Reshaping a minibinder for a cyanobacterial cyclo-ligase

The target is 5-formyltetrahydrofolate cyclo-ligase from Cyanobacteriota: MSFTSDMGDKESQRRSLLKARQAMPQRIRAEKSARICQHIQNWAVFGQSRLTLAYCTSNAEPDLSLLLQQPRSWGLPRCEGKTLTWHQWYPDSPWALRPGVYGITEPDPDSPLVDPDKVDLILVPCIACDVSGYRLGYGGGYYDRMFSNSIWADKPTIGVVFEYARVPQLPRDIWDIPLDGICTESGFFFRR

The starting design is an 82-residue minibinder: MELFRVTAPVSPNLTEEQVEQLADFYFRRPGYRLGDDWGEEIDRSRRLRLLGPNAYEAKVEHSGTTYTLTIEDGRLTLRARR

Backbone model:
């Protein structure tokens, strides 16, 4: 009974939150994305990160293009089956970004792989995050599988969402791993 | 006994504000594993201490465990010992 209802609520909540995000005017989304980038740029943990995993913006997500323009090393994801592979990237890289199998911009599959040991920060795209650090993803399980791997499980993580999608509580499964914090256009919110 | 250790590289020339942001972030990471009062305990008990040029230490005691964060020699280390 509650399992079916909880799964239905999760899908309904996902759909509702995505609809609200997509309804946000593009200009407002761009302004909020710029504030998110500014908050991250001014944050000491990001400033001290030598290799940050990020994402290529899609589905009206907060746009990290202003951050990604900084002349530093990034890791960007490529979908490969049910998992993510992480490739090094930087502005003016000879390895162009390209359309992926899901229509999401991805790094060139021939570009160098990220060395997980060098990763200091992971910026995680979410549909929503709650005040306890749990996130609502797109349903594919990519980041859930990533964080179940001990290589990634102890890395610093920040969910990136617009403020309206920072909610009091999300449904959670027993195996869900919370993020360390959330960044919105209003700033950072760490678990207390 | 050592329960865990986390390390991260840092710049040798951090400002006090940057050190506070780093310390605040790294101390809060264990909290989701230790119970609801961790954040409040950090706020009450954390004290950042200057050990020398660009060298800092902070400690928090919680439920018999000592959490020590150091920033020294271009490295941040958070240790937990019981």
């Amino acid at each position: 009974m509650s399992f079916t209802s909880d799964m239905g609520d999760k899908e309904s909540q996902r759909r509702s939150l995505l609809k609200a995000r997509q309804a946000m005017p593009q200009r407002i989304r761009a302004e909020k994305s710029a504030r998110i980038c500014q908050h991250i740029q001014n944050w000491a943990v990001f400033g001290q990160s030598r290799l940050t995993l990020a994402y290529c913006t899609s589905n009206a997500e907060p746009d990290l293009s202003l951050l990604l323009q900084q002349p530093r090393s990034w890791g960007l994801p490529r979908c490969e089956g049910k998992t993510l592979t992480w490739h090094q990237w930087y502005p003016d890289s000879p390895w162009a970004l390209r359309p992926g199998v899901y229509g999401i911009t991805e790094p060139d599959p021939d570009s160098p792989l990220v060395d997980p040991d060098k990763v200091d920060l992971i910026l995680v795209p979410c549909i929503a995050c709650d005040v306890s650090g749990y996130r609502l993803g797109y349903g594919g399980g990519y980041y859930d599988r990533m964080f179940s791997n001990s290589i990634w499980a102890d890395k610093p993580t920040i969910g990136v969402v617009f403020e309206y999608a920072r909610v009091p509580q999300l449904p959670r499964d027993i195996w869900d791993i919370p993020l360390d914090g959330i960044c919105t256009e209003s700033g950072f919110f760490f678990r207390r | 006994m050592e329960l865990f250790r986390v390390t991260a590289p840092v710049s040798p020339n951090l400002t006090e504000e940057q050190v506070e942001q780093l310390a605040d972030f790294y101390f809060r990471r264990p909290g989701y594993r230790l119970g609801d009062d961790w954040g409040e305990e950090i706020d009450r008990s954390r004290r950042l201490r200057l050990l020398g040029p660009n060298a800092y230490e902070a400690k928090v005691e919680h439920s018999g465990t000592t959490y020590t964060l150091t920033i020294e020699d271009g490295r941040l280390t958070l240790r937990a010992r019981r």

The site joins a helical patch on the target, around Ala44, Val45 and Gln48, to a surface that includes Trp43, Pro156, Asp180, Phe190 and Arg191. The binder lays its first helix across it, with the preceding loop beside target Gln48. Every structure and binding effect here is inferred by computation, not observed. Each round changes the reference, meaning the best design so far, and is compared with it.

Does the Ser11→Pro + Phe25→Met variant bind less well than the reference? Prediction: yes, far less well, with no reliable binding pose. In the binder's loop, Ser11 makes a backbone hydrogen bond to target Gln48, and proline both stiffens a backbone and removes its NH. In the helix, Phe25 rests against target Trp43, Val45, Pro156, Asp180 and Phe190, a largely nonpolar patch that flexible methionine may fill less snugly. Either change could be responsible.

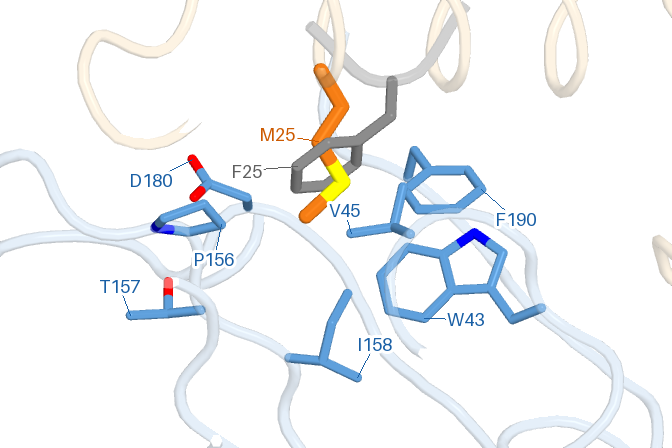
Phe25→Met near target Trp43, Val45, Pro156 and Phe190, with the old side chain gray, the new one orange and target residues blue. Only one of the repeated predictions is pictured each time, with dashes for its possible hydrogen bonds; the text counts only contacts that most of the models share.

Is Gln18→Met bad news for binding? Prediction: no, it's neutral news, and the reference stays. Both side chains reach from the binder's helix to touch target Ala44. Alanine offers only a methyl group, so a greasier partner may have little to gain.

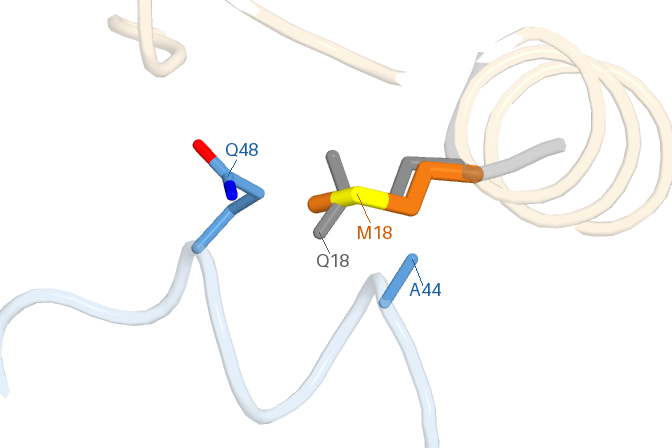
Gln18→Met beside target Ala44 and Gln48.

Is the Pro9→Thr + Leu22→Phe variant a stronger binder? Prediction: no, it's far weaker, and its placement is uncertain. Binder Pro9, in the first strand, touches target Arg50 and Asp120, while helical Leu22 nestles against target Ala44, Val45 and Gln48. Phenylalanine may be too bulky there, or threonine may loosen the strand. The pair cannot tell us which.

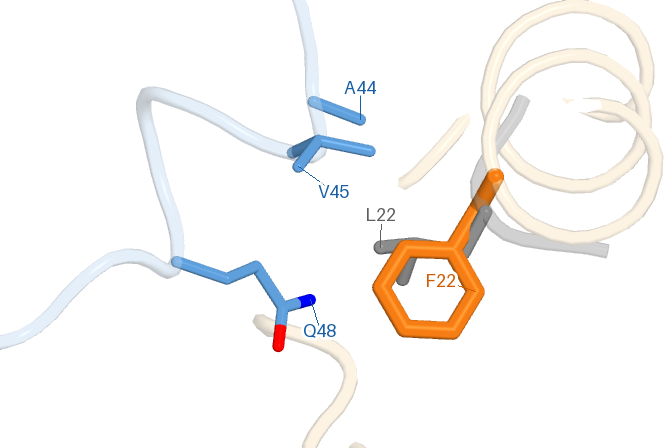
Leu22→Phe beside target Ala44, Val45 and Gln48.

With Tyr32→His, does binding drop? Prediction: no, it climbs, and this becomes the reference. Tyrosine at this spot on the binder's helix leans on target Pro178 and Arg191. Histidine keeps that packing and adds a hydrogen bond to Arg191. Its smaller ring, with nitrogens able to donate or accept such bonds, seems better matched to this polar edge.

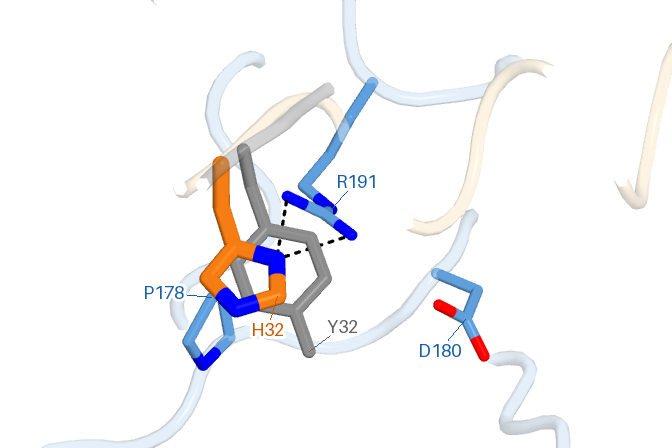
Tyr32→His among target Pro178, Asp180 and Arg191.

Would Val10→Phe + Ser11→Ile make the binder hold on more firmly? Prediction: no, much less firmly, and no dependable pose emerges. In the reference loop, Val10 only grazes target Gln48, while Ser11 bonds to it through the backbone. Isoleucine could in principle keep that bond, but these larger side chains may crowd the loop out of position.

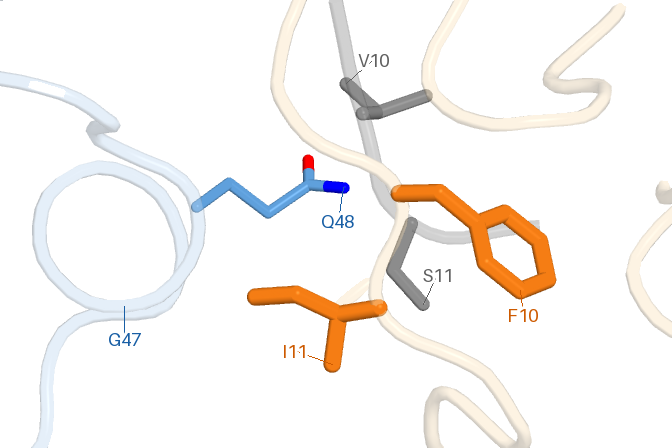
Val10→Phe + Ser11→Ile near target Gly47 and Gln48.

Should we expect Phe25→Met + Arg29→Tyr to bind worse than the reference? Prediction: yes, much worse, with no convincing docked arrangement. Binder Arg29, a helical turn beyond Phe25, forms a salt bridge with target Asp180, packs against it and Pro156, and hydrogen-bonds to the backbone of Asp154 and Lys155. The variant gives up that positive charge and the Phe25 ring together, so both may matter.

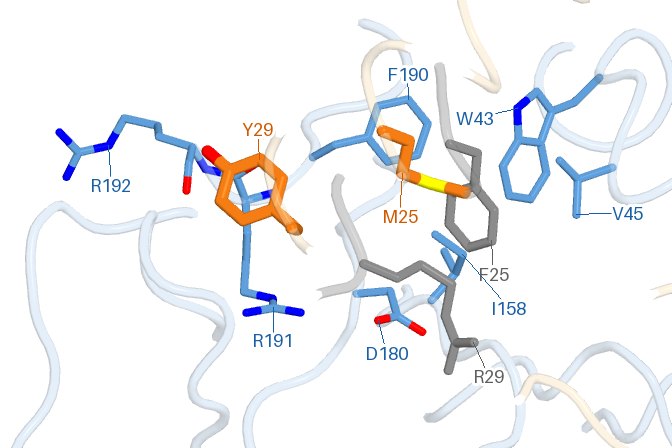
Phe25→Met + Arg29→Tyr laid onto the earlier design's pose, near target Trp43, Val45, Asp180, Phe190 and Arg191.

Does the Trp38→Phe variant bind less well than the reference? Prediction: yes, less well. Position 38 sits in a binder loop, and neither ring makes lasting contact with the target, so the contacts don't explain the loss. Tryptophan might help support the binder's own shape.

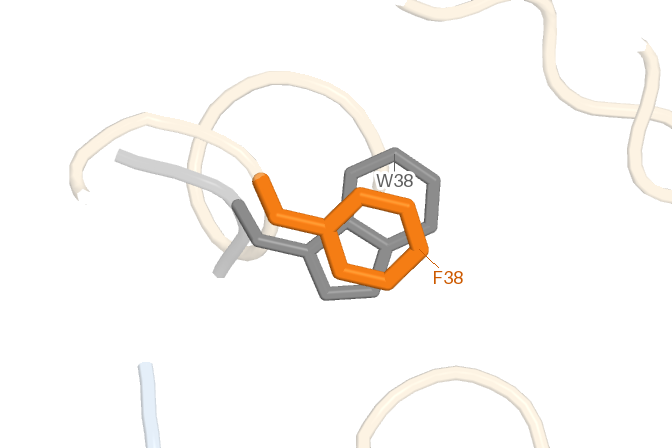
Trp38→Phe, with no target residue close enough to draw.

Is Arg29→Tyr on its own bad news for binding? Prediction: yes, binding suffers. Tyrosine still packs against target Pro156 and Asp180, but the salt bridge and the bonds to the target backbone disappear. Binder Phe25 also loses touch with Asp180, and His32 with Pro178. Packing alone apparently cannot replace arginine's charge and hydrogen bond donors. The predicted loss is milder than with Phe25→Met included, suggesting that methionine adds harm of its own.

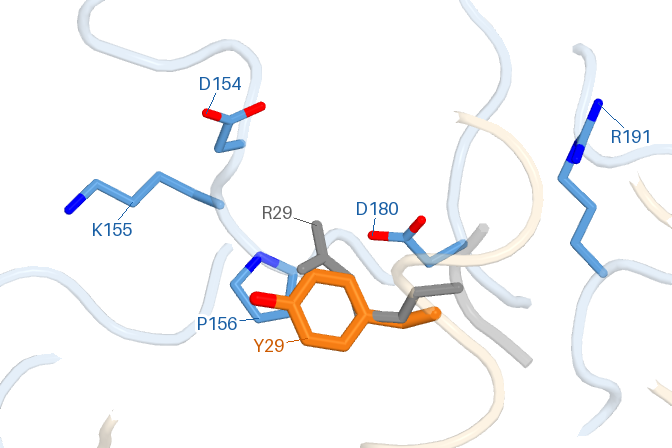
Arg29→Tyr among target Asp154, Lys155, Pro156, Asp180 and Arg191.

Is the Arg28→Tyr + His32→Tyr variant a stronger binder? Prediction: no, it's much weaker. On the binder's helix, Arg28 brushes target Phe190 and Arg191, whereas Tyr28 finds no stable contact. Tyr32 still touches target Arg191 but lacks histidine's hydrogen bond and its contact with Pro178. Binder Arg29 also loses its bond to the Lys155 backbone. Undoing the earlier histidine gain probably explains part of this, though Tyr28 may contribute.

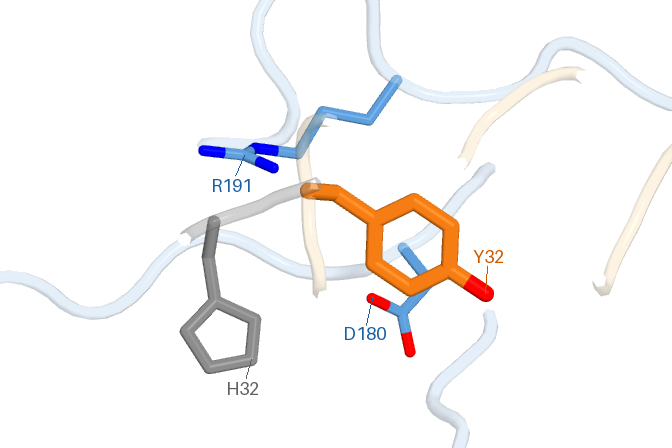
His32→Tyr near target Asp180 and Arg191, with the old binder laid onto the new pose.

With Gln18→Tyr + His32→Gln, does binding drop? Prediction: yes, steeply, leaving no trustworthy pose. Glutamine can form hydrogen bonds, but it lacks the ring that His32 sets against target Pro178 and Arg191. Tyrosine, meanwhile, may be too broad beside target Ala44, even though methionine is tolerated there. Neither change is tested alone.

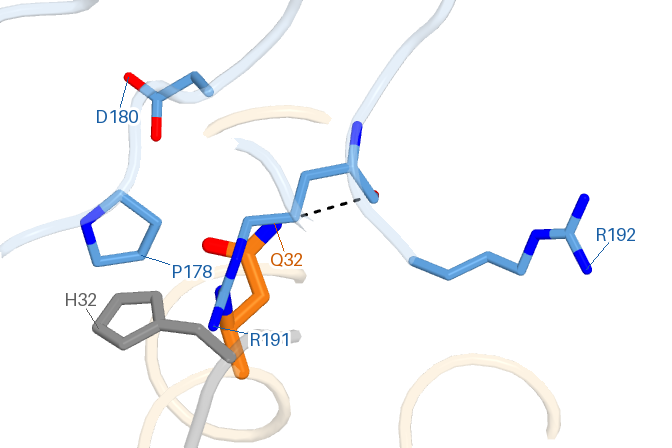
His32→Gln near target Pro178, Asp180, Arg191 and Arg192.

Would Phe27→Leu + Asp37→Ser make the binder hold on more firmly? Prediction: yes, more firmly, and both changes enter the reference. Helix position 27 has no persistent target contact before or after. In the loop, Ser37 just reaches target Arg192, where Asp37 had no regular contact. Binder Gly31 gains a backbone hydrogen bond to target Arg191, while His32 stops packing against that residue. The benefit may come from a small resettling of the helix end, and it can't be assigned to either change.

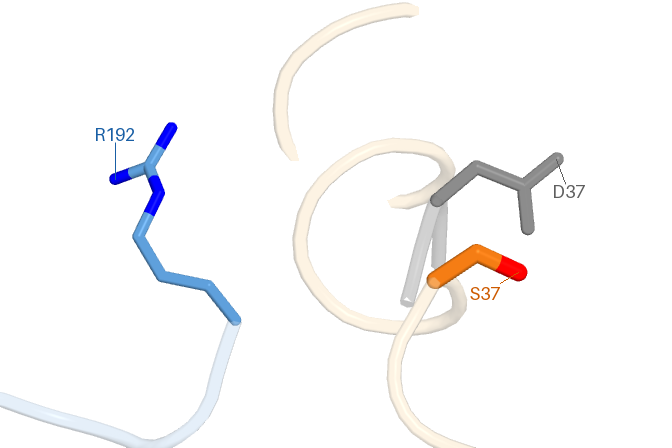
Asp37→Ser beside target Arg192.

Should we expect Trp38→Phe + Glu61→Arg to bind worse than the reference? Prediction: yes, far worse. Binder Trp38 now skims target Arg192, and phenylalanine skims both Arg191 and Arg192. Position 61, on the third strand, stays clear of the target. Binder Pro30 gains contact with target Arg191, but Gly31 loses its hydrogen bond and Asp36 its salt bridge to that residue, and binder Gln21 parts from target Trp43. Phe38 is a plausible contributor given its earlier showing, though the charge reversal at 61 may add to the loss.

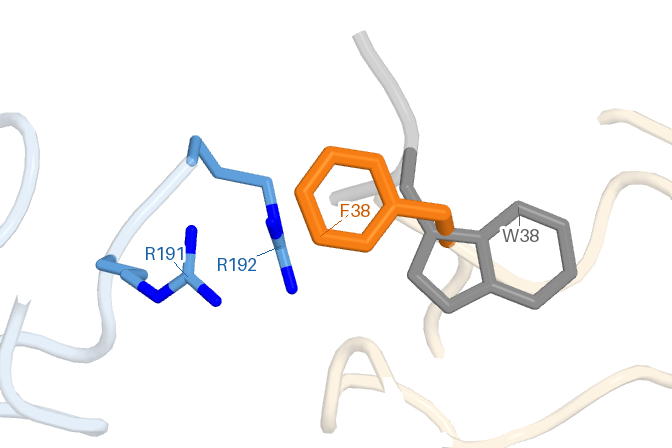
Trp38→Phe near target Arg191 and Arg192.

Does the Val10→Ile + Phe25→Lys variant bind less well than the reference? Prediction: yes, far less well, and the model cannot place it with confidence. Isoleucine only modestly enlarges the binder's loop residue against target Gln48. Lysine puts a charge where the Phe25 ring meets target Trp43, Val45, Pro156 and Phe190. Despite nearby Asp180, that looks the likelier problem, although it isn't isolated.

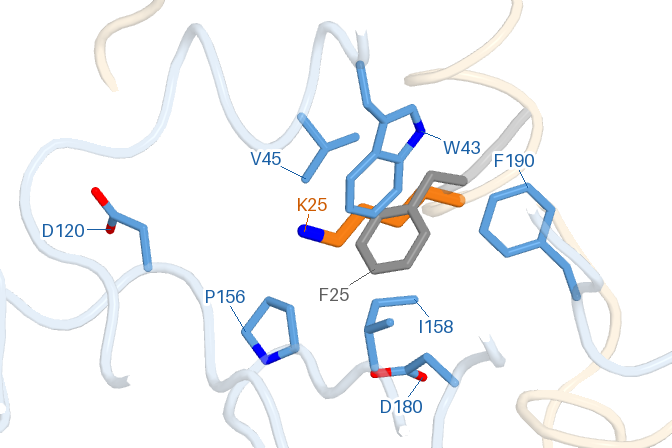
Phe25→Lys laid onto the earlier design's pose, near target Trp43, Val45, Pro156, Asp180 and Phe190.

Is Thr7→Val + Pro30→Leu bad news for binding? Prediction: no, binding rises sharply, and this becomes the reference. Neither position holds a target contact, before or after. Elsewhere, binder Tyr26 picks up target Val45, and His32 packs against target Arg191 and bonds to its backbone. Binder Pro9 loses target Arg50, while Gly31 and Asp36 lose their links to Arg191. Valine suits a strand like the one at position 7, and leucine suits the helix at 30 better than proline does. A better-formed binder is therefore a reasonable inference, with the credit undivided.

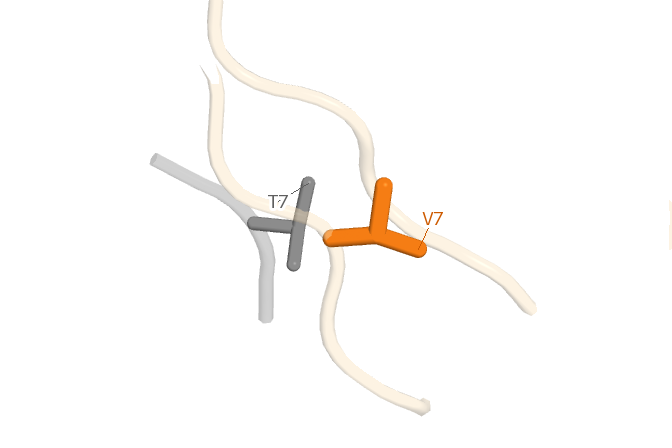
Thr7→Val, with no target residue near enough to show.

Is the Leu51→Thr + Ser63→Ala variant a stronger binder? Prediction: no, it binds about as well, so the reference stays. These positions, in the binder's second strand and a loop, make no sustained target contact in either form. Binder His32 gains a hydrogen bond to the backbone of target Arg192, without a clear predicted benefit.

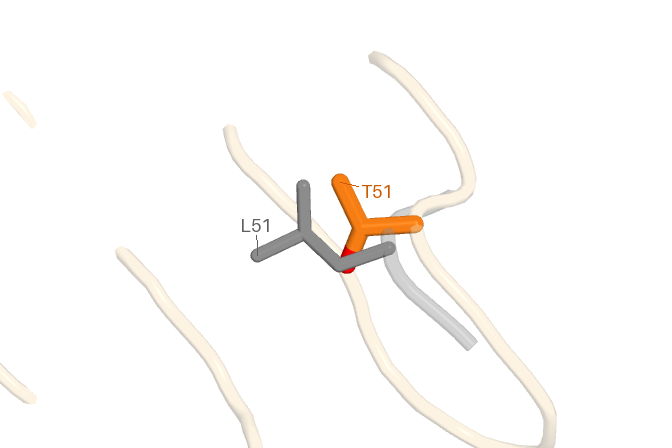
Leu51→Thr, with no target residue within drawing range.

The best design overall carries Thr7→Val + Phe27→Leu + Pro30→Leu + Tyr32→His + Asp37→Ser. It has a confidently modelled interface and is predicted to bind far better than the start.

Its sequence is: MELFRVVAPVSPNLTEEQVEQLADFYLRRLGHRLGDSWGEEIDRSRRLRLLGPNAYEAKVEHSGTTYTLTIEDGRLTLRARR

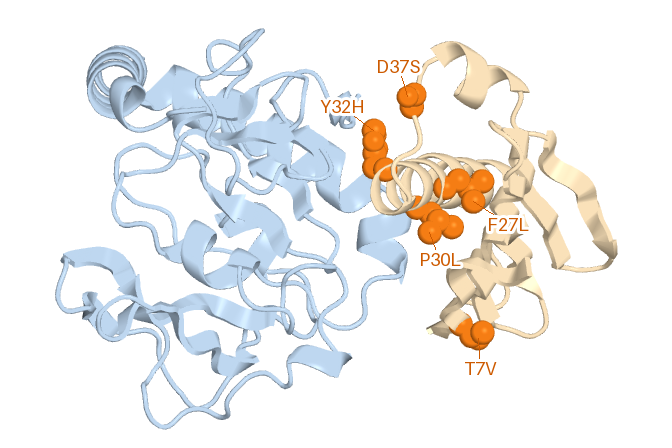
The whole final complex, with the target pale blue, the binder pale orange and side chains that differ from the start as orange spheres.

So what does this target want? The predictions favor a helix with an aromatic ring at binder position 25, against target Trp43, Val45, Pro156 and Phe190, although Phe25 is only ever replaced alongside another change. Single changes give firmer support to arginine at 29, which pairs with target Asp180 and the nearby backbone, and to histidine at 32, which hydrogen-bonds to target Arg191.

Along the target's helical patch, the favored design keeps binder Leu22 against Ala44 and Val45, Gln21 bonded to the Ala44 backbone, and compact Val10 and Ser11 beside Gln48. Position 18 takes glutamine or methionine. Binder Tyr26, Arg28 and Arg33 round out the interface, meeting target Val45, Phe190 and Asp154 respectively.

Outside the main contacts, the predictions favor keeping Trp38 and adopting Val7 with Leu30, and Leu27 with Ser37. They argue against tyrosine at 29 or 32 and phenylalanine at 38. On the weaker evidence of paired changes, they also discourage methionine or lysine at 25, proline at 11, and extra bulk at 10, 11 or 22.